# Designing a minibinder for dehydrogenase/reductase SDR family member 11

The target is dehydrogenase/reductase SDR family member 11, from Araneoidea.

Target sequence: MCKQDISEVNVMALCICSRKAVKLMREKDIDDGQIIHISSIGGHRMPTANFLGANFYCGTKFMVKALTEGLRKELKALKSRIRIASVSPGLVETQFLDSYLKNNTIKPADVYASLEALSTKDIADSVTYIMSAPPHVEIHDLLVLPVQEG

Starting binder: DEVEVDLKDVLKLIKELSEKNDADFEVEFEPPPDDGGVFVVVRLVKTDKDGDETVFFIIIPPDFSDDDDVFARFTVKK

Computed backbone of the complex, before any changes:
């Protein structure tokens, strides 16, 4: 229950952050900035994982994807050139997996030993690639996985 | 009361972004209206060789670097 409530609040918080960024840009007469979300592969496919809460987590990431498309449509209706992109990484070597695998059947060390996870440098490279797109190009989502994850 | 956020992985990402883009940036922490995790919003201004500025907002969710117990208890520096 608490995890589901937190996940719903985090969908709301992402929308709030995105709308605040749009508001700040419009207040300064910036009409060509870009918003980049760090999202997850969970917004693209359901995992085969049997961990508690995995399905709901992915549902929230799909919801974020839909709400992001809605915001893009609103910006287009306003004739704004503000762009919105997402980076959707697969497994990243962070503390997130420690939390996700608490039930001790599978340990984070075992996962990291079985495949080479993405690093924060890989995520930064993806964001930088999106930032480098010319102003008429809107990259909607960049799905980035370790080659061994599939 | 001052509260400190454990942002090791987020700070590493921000450092990588700063180094790769040779840009000035500001960081803001956005607590949700409830007990949800802290979002990190990075505002980055990049200037091209003609002097034109482009503003980017990178929105980093709390699950990027979250421990389940730590995530729900992220502490925001005031």
């Amino acid at each position: 229950m608490c995890k589901q409530d937190i996940s719903e609040v985090n969908v709301m918080a992402l929308c709030i952050c995105s709308r605040k960024a749009v508001k700040l840009m419009r207040e300064k007469d910036i009409d060509d900035g870009q918003i980049i979300h760090i999202s997850s592969i969970g917004g693209h496919r359901m995992p085969t994982a049997n961990f508690l809460g995995a399905n709901f987590y992915c549902g929230t990431k799909f919801m974020v994807k839909a709400l992001t498309e809605g915001l893009r449509k609103e910006l287009k209706a306003l004739k704004s050139r503000i762009r919105i992109a997402s980076v959707s990484p697969g497994l990243v070597e962070t503390q997130f997996l420690d939390s996700y695998l608490k039930n001790n059947t599978i340990k984070p060390a075992d996962v990291y030993a079985s495949l080479e996870a993405l690093s924060t440098k890989d995520i930064a490279d993806s964001v930088t690639y999106i930032m480098s797109a010319p102003p008429h190009v809107e990259i909607h989502d960049l799905l980035v996985l370790p080659v061994q994850e599939g | 009361d001052e509260v400190e956020v454990d942002l090791k992985d987020v700070l590493k990402l921000i450092k990588e972004l700063s180094e790769k883009n040779d840009a000035d940036f500001e960081v803001e922490f956005e607590p949700p209206p409830d007990d949800g995790g802290v979002f990190v919003v990075v505002r980055l201004v990049k200037t091209d060789k003609d002097g034109d500025e482009t503003v980017f907002f990178i929105i980093i969710p709390p699950d990027f670097s979250d421990d389940d117990d730590v995530f729900a208890r992220f502490t925001v520096k005031k």

All structures and outcomes here are computed predictions, untested by experiment.

1. The first mutant changes the binder's E to A at position 4 and T to R at position 54. E4 has no stable contact, and T54 grazes target D32. In silico, affinity is on par with the starting design, which stays. R54 forms a salt bridge with target D32, without evident benefit.

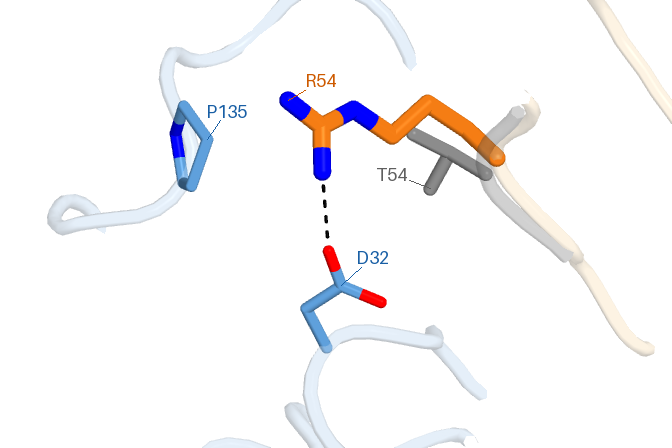
T to R at position 54 near target D32 and P135, with the old side chain gray, the new one orange and target residues blue. In every panel, a dashed line is a polar contact in that particular model; only those that persist from model to model count as bonds in the text.

2. Next come N to M at position 21, D to N at 67 and D to Y at 69. N21 hydrogen-bonds to target T128, D67 brushes target Q95 and S99, and D69 pairs with target K102. The modelled mutant looks like a worse binder than the starting design. M21 keeps a contact with target M131, but the hydrogen bond and salt bridge are gone, which may explain the decline.

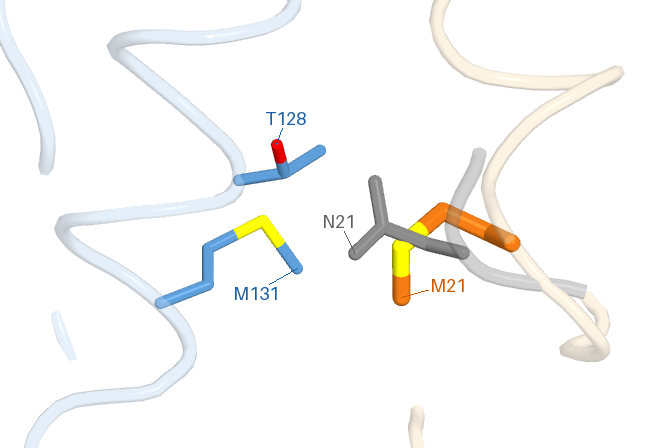
N to M at position 21, beside target T128 and M131.

3. This mutant carries D to H at position 6, K to R at 12 and F to Q at 57. D6 has no stable contact, K12 meets target T120, and F57 rests against target A21, L24, M25 and I35. With these mutations, predicted binding strength is unchanged, and none is kept. Q57 loses some packing but retains the backbone hydrogen bonds to target Q34 and I36, and a new bond to the backbone of target A21 may compensate.

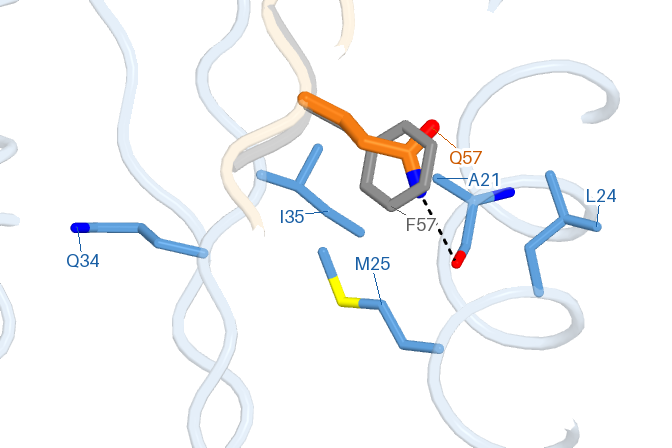
F to Q at position 57, among target A21, L24, M25, Q34 and I35.

4. The mutations are E to Q at position 16, G to N at 37 and I to K at 59. E16 touches target K121 and A124, G37's backbone bonds to target N10, and I59 nestles among target L14, C17, S18, I35 and H37. Predicted affinity falls far below the starting design's. No reliable complex emerges. Burying lysine's charge in a largely nonpolar pocket is a plausible cause, though it is not tested alone.

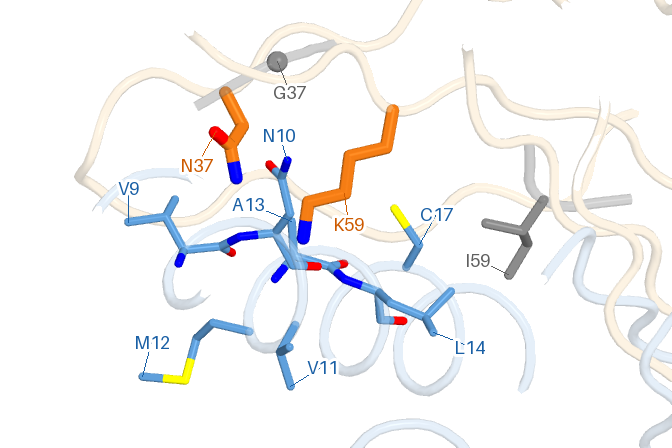
I to K at position 59 and G to N at 37, overlaid on the earlier pose near target N10, L14 and C17.

5. E to A at position 4 returns, with P to V at 31. Neither original residue touches the target consistently. Afterwards, the binder is expected to hold on more tightly, and it becomes the best design so far. Neither new residue makes a stable contact, so contacts do not explain the gain. Replacing proline might let the first strand adopt a more regular shape.

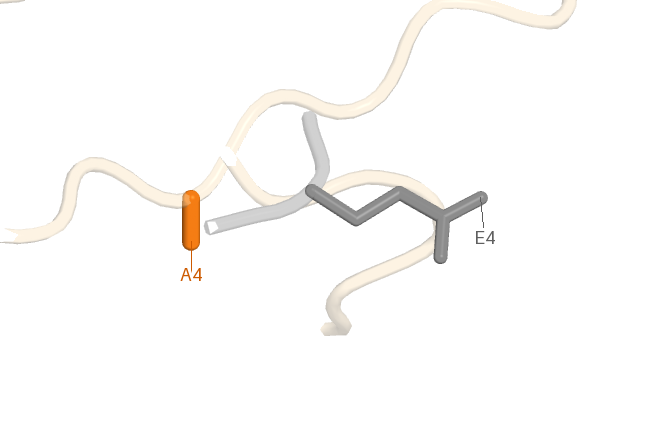
E to A at position 4, with the old binder overlaid on the new pose and no target residue nearby.

6. F to L at position 39 is paired with D to E at 67. F39 lies against target N10, A13, L14 and C17, while D67 skims target Q95 and S99. In silico, affinity declines sharply from the best design so far. L39 no longer reaches target N10, and the backbone bonds from binder G37 and F64 disappear. This stretch of target helix may need a broad aromatic ring.

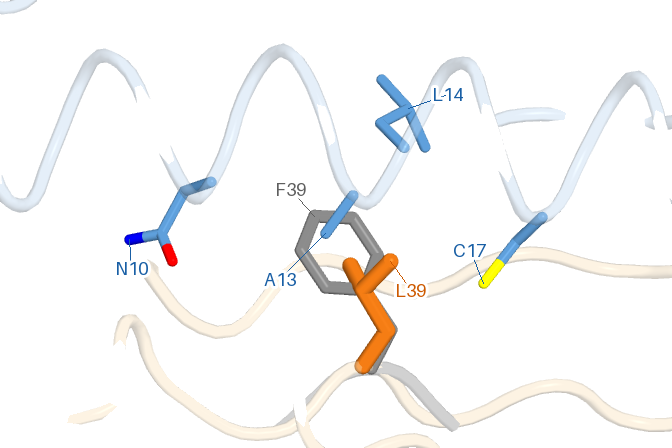
F to L at position 39, against target N10, A13, L14 and C17.

7. This mutant combines D to S at position 6, E to L at 16, G to I at 37 and F to Y at 39. On the target, the old residues respectively contact Q95, the K121 and A124 pair, N10, and the helix from N10 to C17. It looks like a worse binder in the model. The pose shifts and L16 gains target T120, but the hydrogen bonds from positions 6 and 37 vanish, perhaps outweighing the added packing.

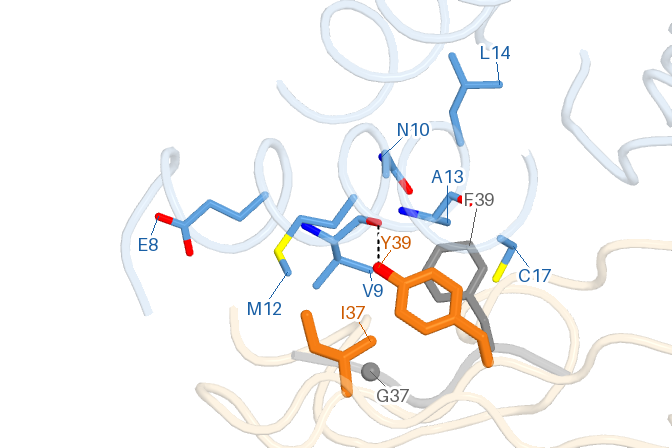
F to Y at position 39 and G to I at 37, near target V9, N10, A13 and C17.

8. Here V to G at position 3 joins K to R at 20 and F to Y at 39. V3 has no lasting contact, K20 pairs with target D125, and F39 covers target A13 and its neighbors. Bearing these mutations, the binder is predicted to bind less strongly. R20 keeps the salt bridge, and Y39 bonds to the backbone of target N10 as binder G37 loses its own bond to that residue. These exchanges offer no clear explanation.

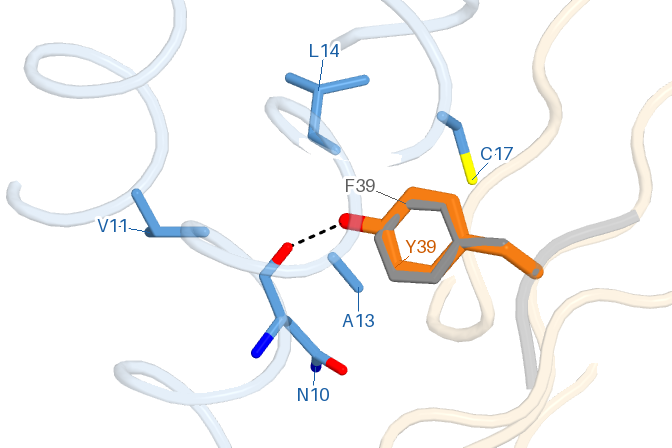
F to Y at position 39, beside target N10, A13, L14 and C17.

9. F to Y at position 39 now comes with D to Q at 9 and P to K at 61. F39 sits on the same target helix, D9 contacts target T94 and Q95, and P61 touches target I38. Computed affinity matches the best design so far, which stays. New hydrogen bonds reach target N10, T120 and I38, possibly offsetting those lost by binder D9, G37 and D63.

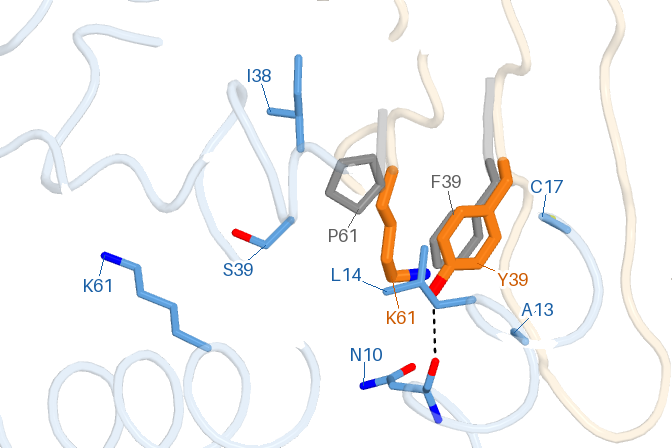
F to Y at position 39 and P to K at 61, with target N10, C17, I38 and K61.

10. The next pair is D to G at position 1 and P to V at 62. D1 has no stable partner, and P62 grazes target N10. After these mutations, the modelled binder holds on more loosely than the best design so far. The pose shifts, and binder D63 loses target Y57 and K61. The proline may have helped hold that loop in place.

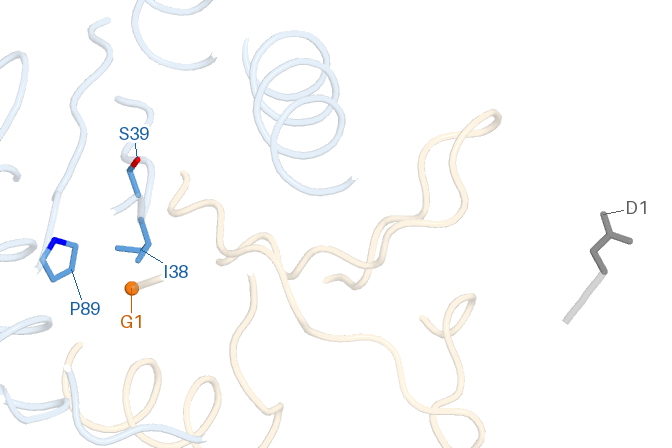
D to G at position 1, with the old binder overlaid on the new pose near target I38, S39 and P89.

11. This mutant has E to Q at position 28, F to K at 39, F to Q at 57 and P to L at 62. E28 and P62 make little or no contact, while the phenylalanines cover target residues between N10 and M25. In silico, affinity drops steeply, and no dependable pose is found. Since Q57 is tolerated in mutant 3, suspicion falls on the charge at 39, or on losing both rings together.

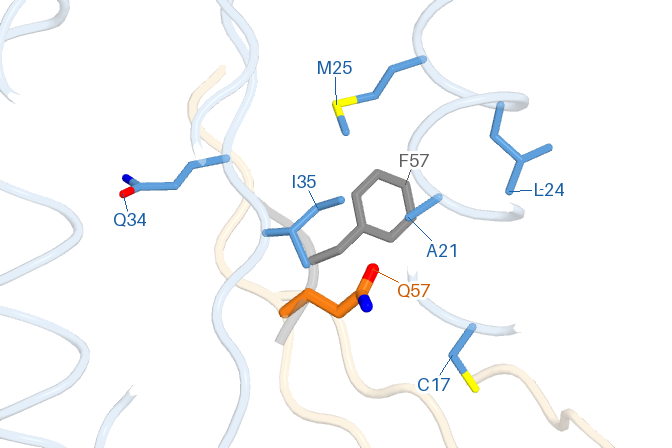
F to Q at position 57, overlaid on the earlier pose near target A21, L24, M25 and I35.

12. D to G at position 1 is now combined with P to V at 33 and I to V at 59. D1 lacks a stable contact, P33 brushes target V9, and I59 fills the pocket around target C17. The prediction looks like a better binder, and all three mutations carry forward. V33 rests on target V9, while V59 touches less but keeps its backbone bonds. In a shifted pose, binder F29 settles against target C17, K20 and L24 as binder E30 withdraws. Removing another proline may let the first strand present a more hydrophobic face.

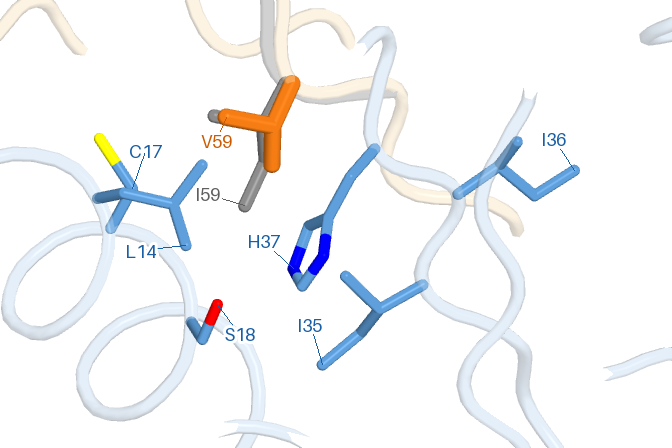
I to V at position 59, among target L14, C17, I35 and H37.

13. The mutations are V to L at position 31, D to E at 34, V to I at 59 and F to L at 71. On the target, the old residues respectively touch A13 and C17, V9 lightly, C17 and H37, and a patch around F96. The binder is expected to bind with unchanged strength, so mutant 12 stays. L31 and I59 reach more of the target and L71 less, so the effects may cancel or simply be small.

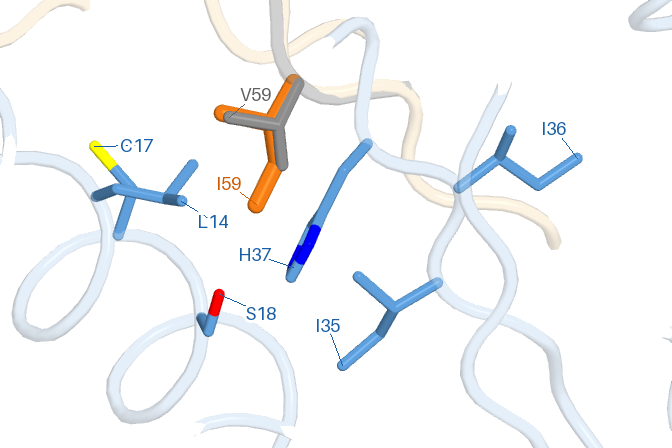
V to I at position 59, among target L14, C17, I35 and H37.

14. Next are L to M at position 13, F to L at 56, D to N at 68 and K to E at 77. L13 meets target T120, I123 and A124, F56 meets target Q34 and M131, D68 pairs with target K3, and K77 skims target N104. Predicted affinity decreases from the best design so far. The pose moves, M13 loses target T120 and N68 lacks the salt bridge, any of which could contribute.

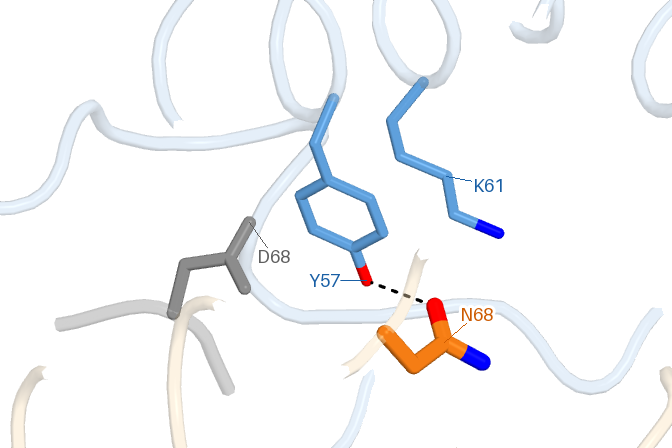
D to N at position 68, with the old binder overlaid on the new pose near target Y57 and K61.

15. This mutant brings E to R at position 28, V to A at 55 and V to F at 70. E28 grazes target L24, V55 leans on target I30, and V70 sits among target L91, L115 and E149. Afterwards, the binder is predicted to hold on far more loosely. The pose shifts, A55 keeps only its backbone bond and F70 finds no lasting contact. Alanine may be too small for its site and phenylalanine too large.

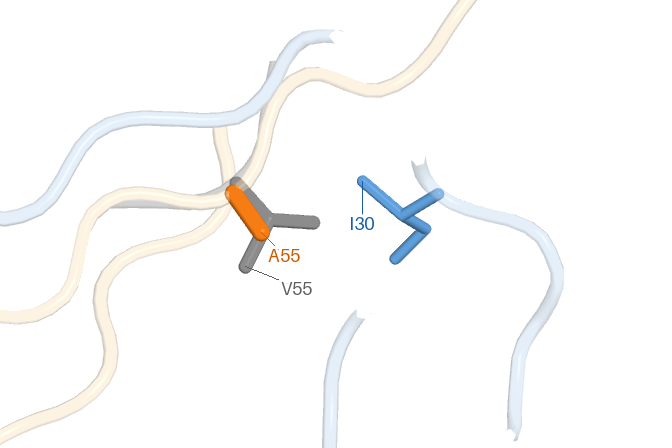
V to A at position 55, beside target I30.

16. Three aspartates change: D to E at position 9, D to R at 34 and D to L at 63. D9 contacts target T94 and Q95, D34 brushes target V9, and D63 bonds to target Y57 and K61. In silico, affinity is level with the best design so far, which is retained. In a shifted pose, R34 reaches target M1 and L63 keeps only target F96, suggesting that D63's polar bonds are dispensable here.

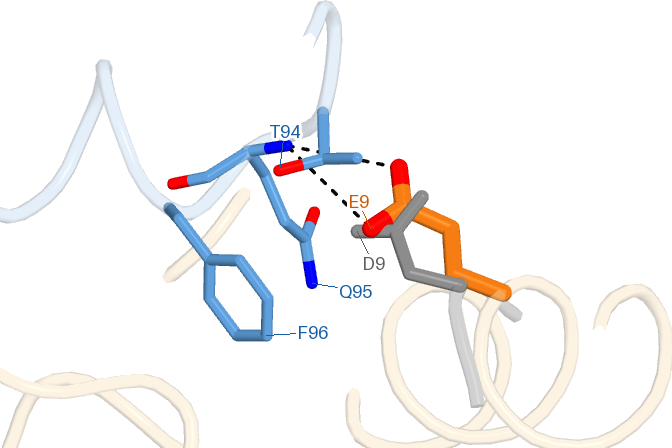
D to E at position 9, near target T94, Q95 and F96.

17. D to Q at position 9 and E to L at 16 reappear, with F to K at 29 and D to K at 69. On the target, the old residues respectively touch T94 and Q95, K121, the helix from C17 to L24, and P47 and T48. The modelled mutant looks neither better nor worse and is set aside. As the pose shifts, L16 adds target T120 and A124, perhaps balancing the contacts lost at 29 and 69.

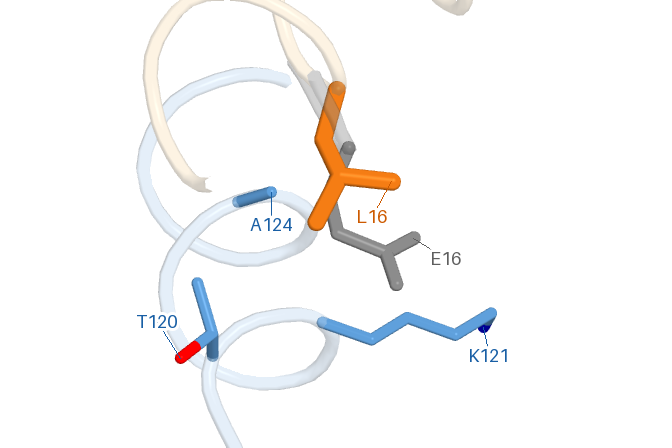
E to L at position 16, against target T120, K121 and A124.

18. This mutant has E to L at position 16, F to Y at 39, V to L at 40 and T to R at 54. E16 touches target K121, F39 covers the helix around target A13, V40 has no stable contact, and T54 grazes target D32. Computed affinity increases, making this the best design so far. L16 spreads onto target T120 and A124, Y39 bonds to the backbone of target N10, and R54 pairs with target D32. These gains may add up, but each of the three also appears in mutants that do not improve, and L40 could act indirectly.

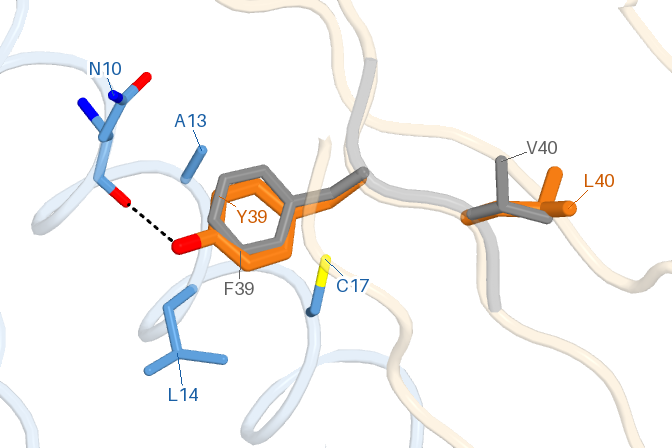
F to Y at position 39 and V to L at 40, near target N10, A13, L14 and C17.

19. V to G at position 3 accompanies D to Q at 9. V3 has no stable partner, and D9 rests on target T94. After these mutations, the binder is expected to hold on about as tightly, and neither is kept. The pose shifts, Q9 bonds to target T120 and binder D63 loses its salt bridge, possibly an even trade.

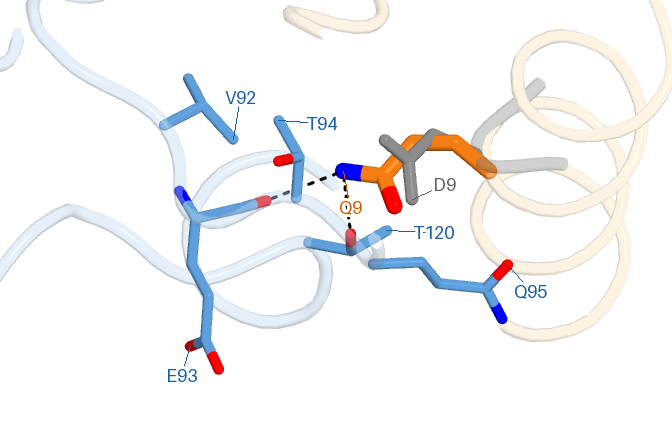
D to Q at position 9, near target T94, Q95 and T120.

The best design overall is mutant 18, predicted to bind far better than the start. It carries A4 and V31 from mutant 5, G1, V33 and V59 from mutant 12, and its own L16, Y39, L40 and R54.

Final binder: GEVAVDLKDVLKLIKLLSEKNDADFEVEFEVPVDDGGVYLVVRLVKTDKDGDERVFFIVIPPDFSDDDDVFARFTVKK

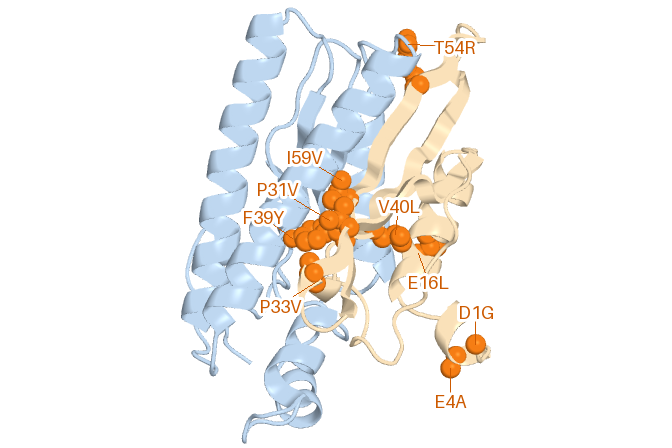
The final complex, with the target pale blue, the binder pale orange and side chains that differ from the start as orange spheres.

The predictions favor a binder that pairs with the target's strand, using backbone bonds from positions 55, 57 and 59 to target Q34, I36 and I38. Valine at 55 and valine or isoleucine at 59 suit this site, while 57 accepts phenylalanine or, in one combination, glutamine. Along the target helix from V9 to M25, they favor an aromatic ring at 39 and a hydrophobic first strand, with F29 and valines in place of prolines at 31 and 33. Binder leucines 13, 16 and 17 cover the helix around target A124. Binder K20, N21 and R54 supply polar partners for target D125, T128 and D32.

The predictions disfavor mutants with lysine at 39 or 59, leucine at 39, or alanine at 55 together with phenylalanine at 70. Each arrives alongside other mutations, so the lesson is an inference: keep charges out of the central nonpolar sites, and match side-chain size to the space available.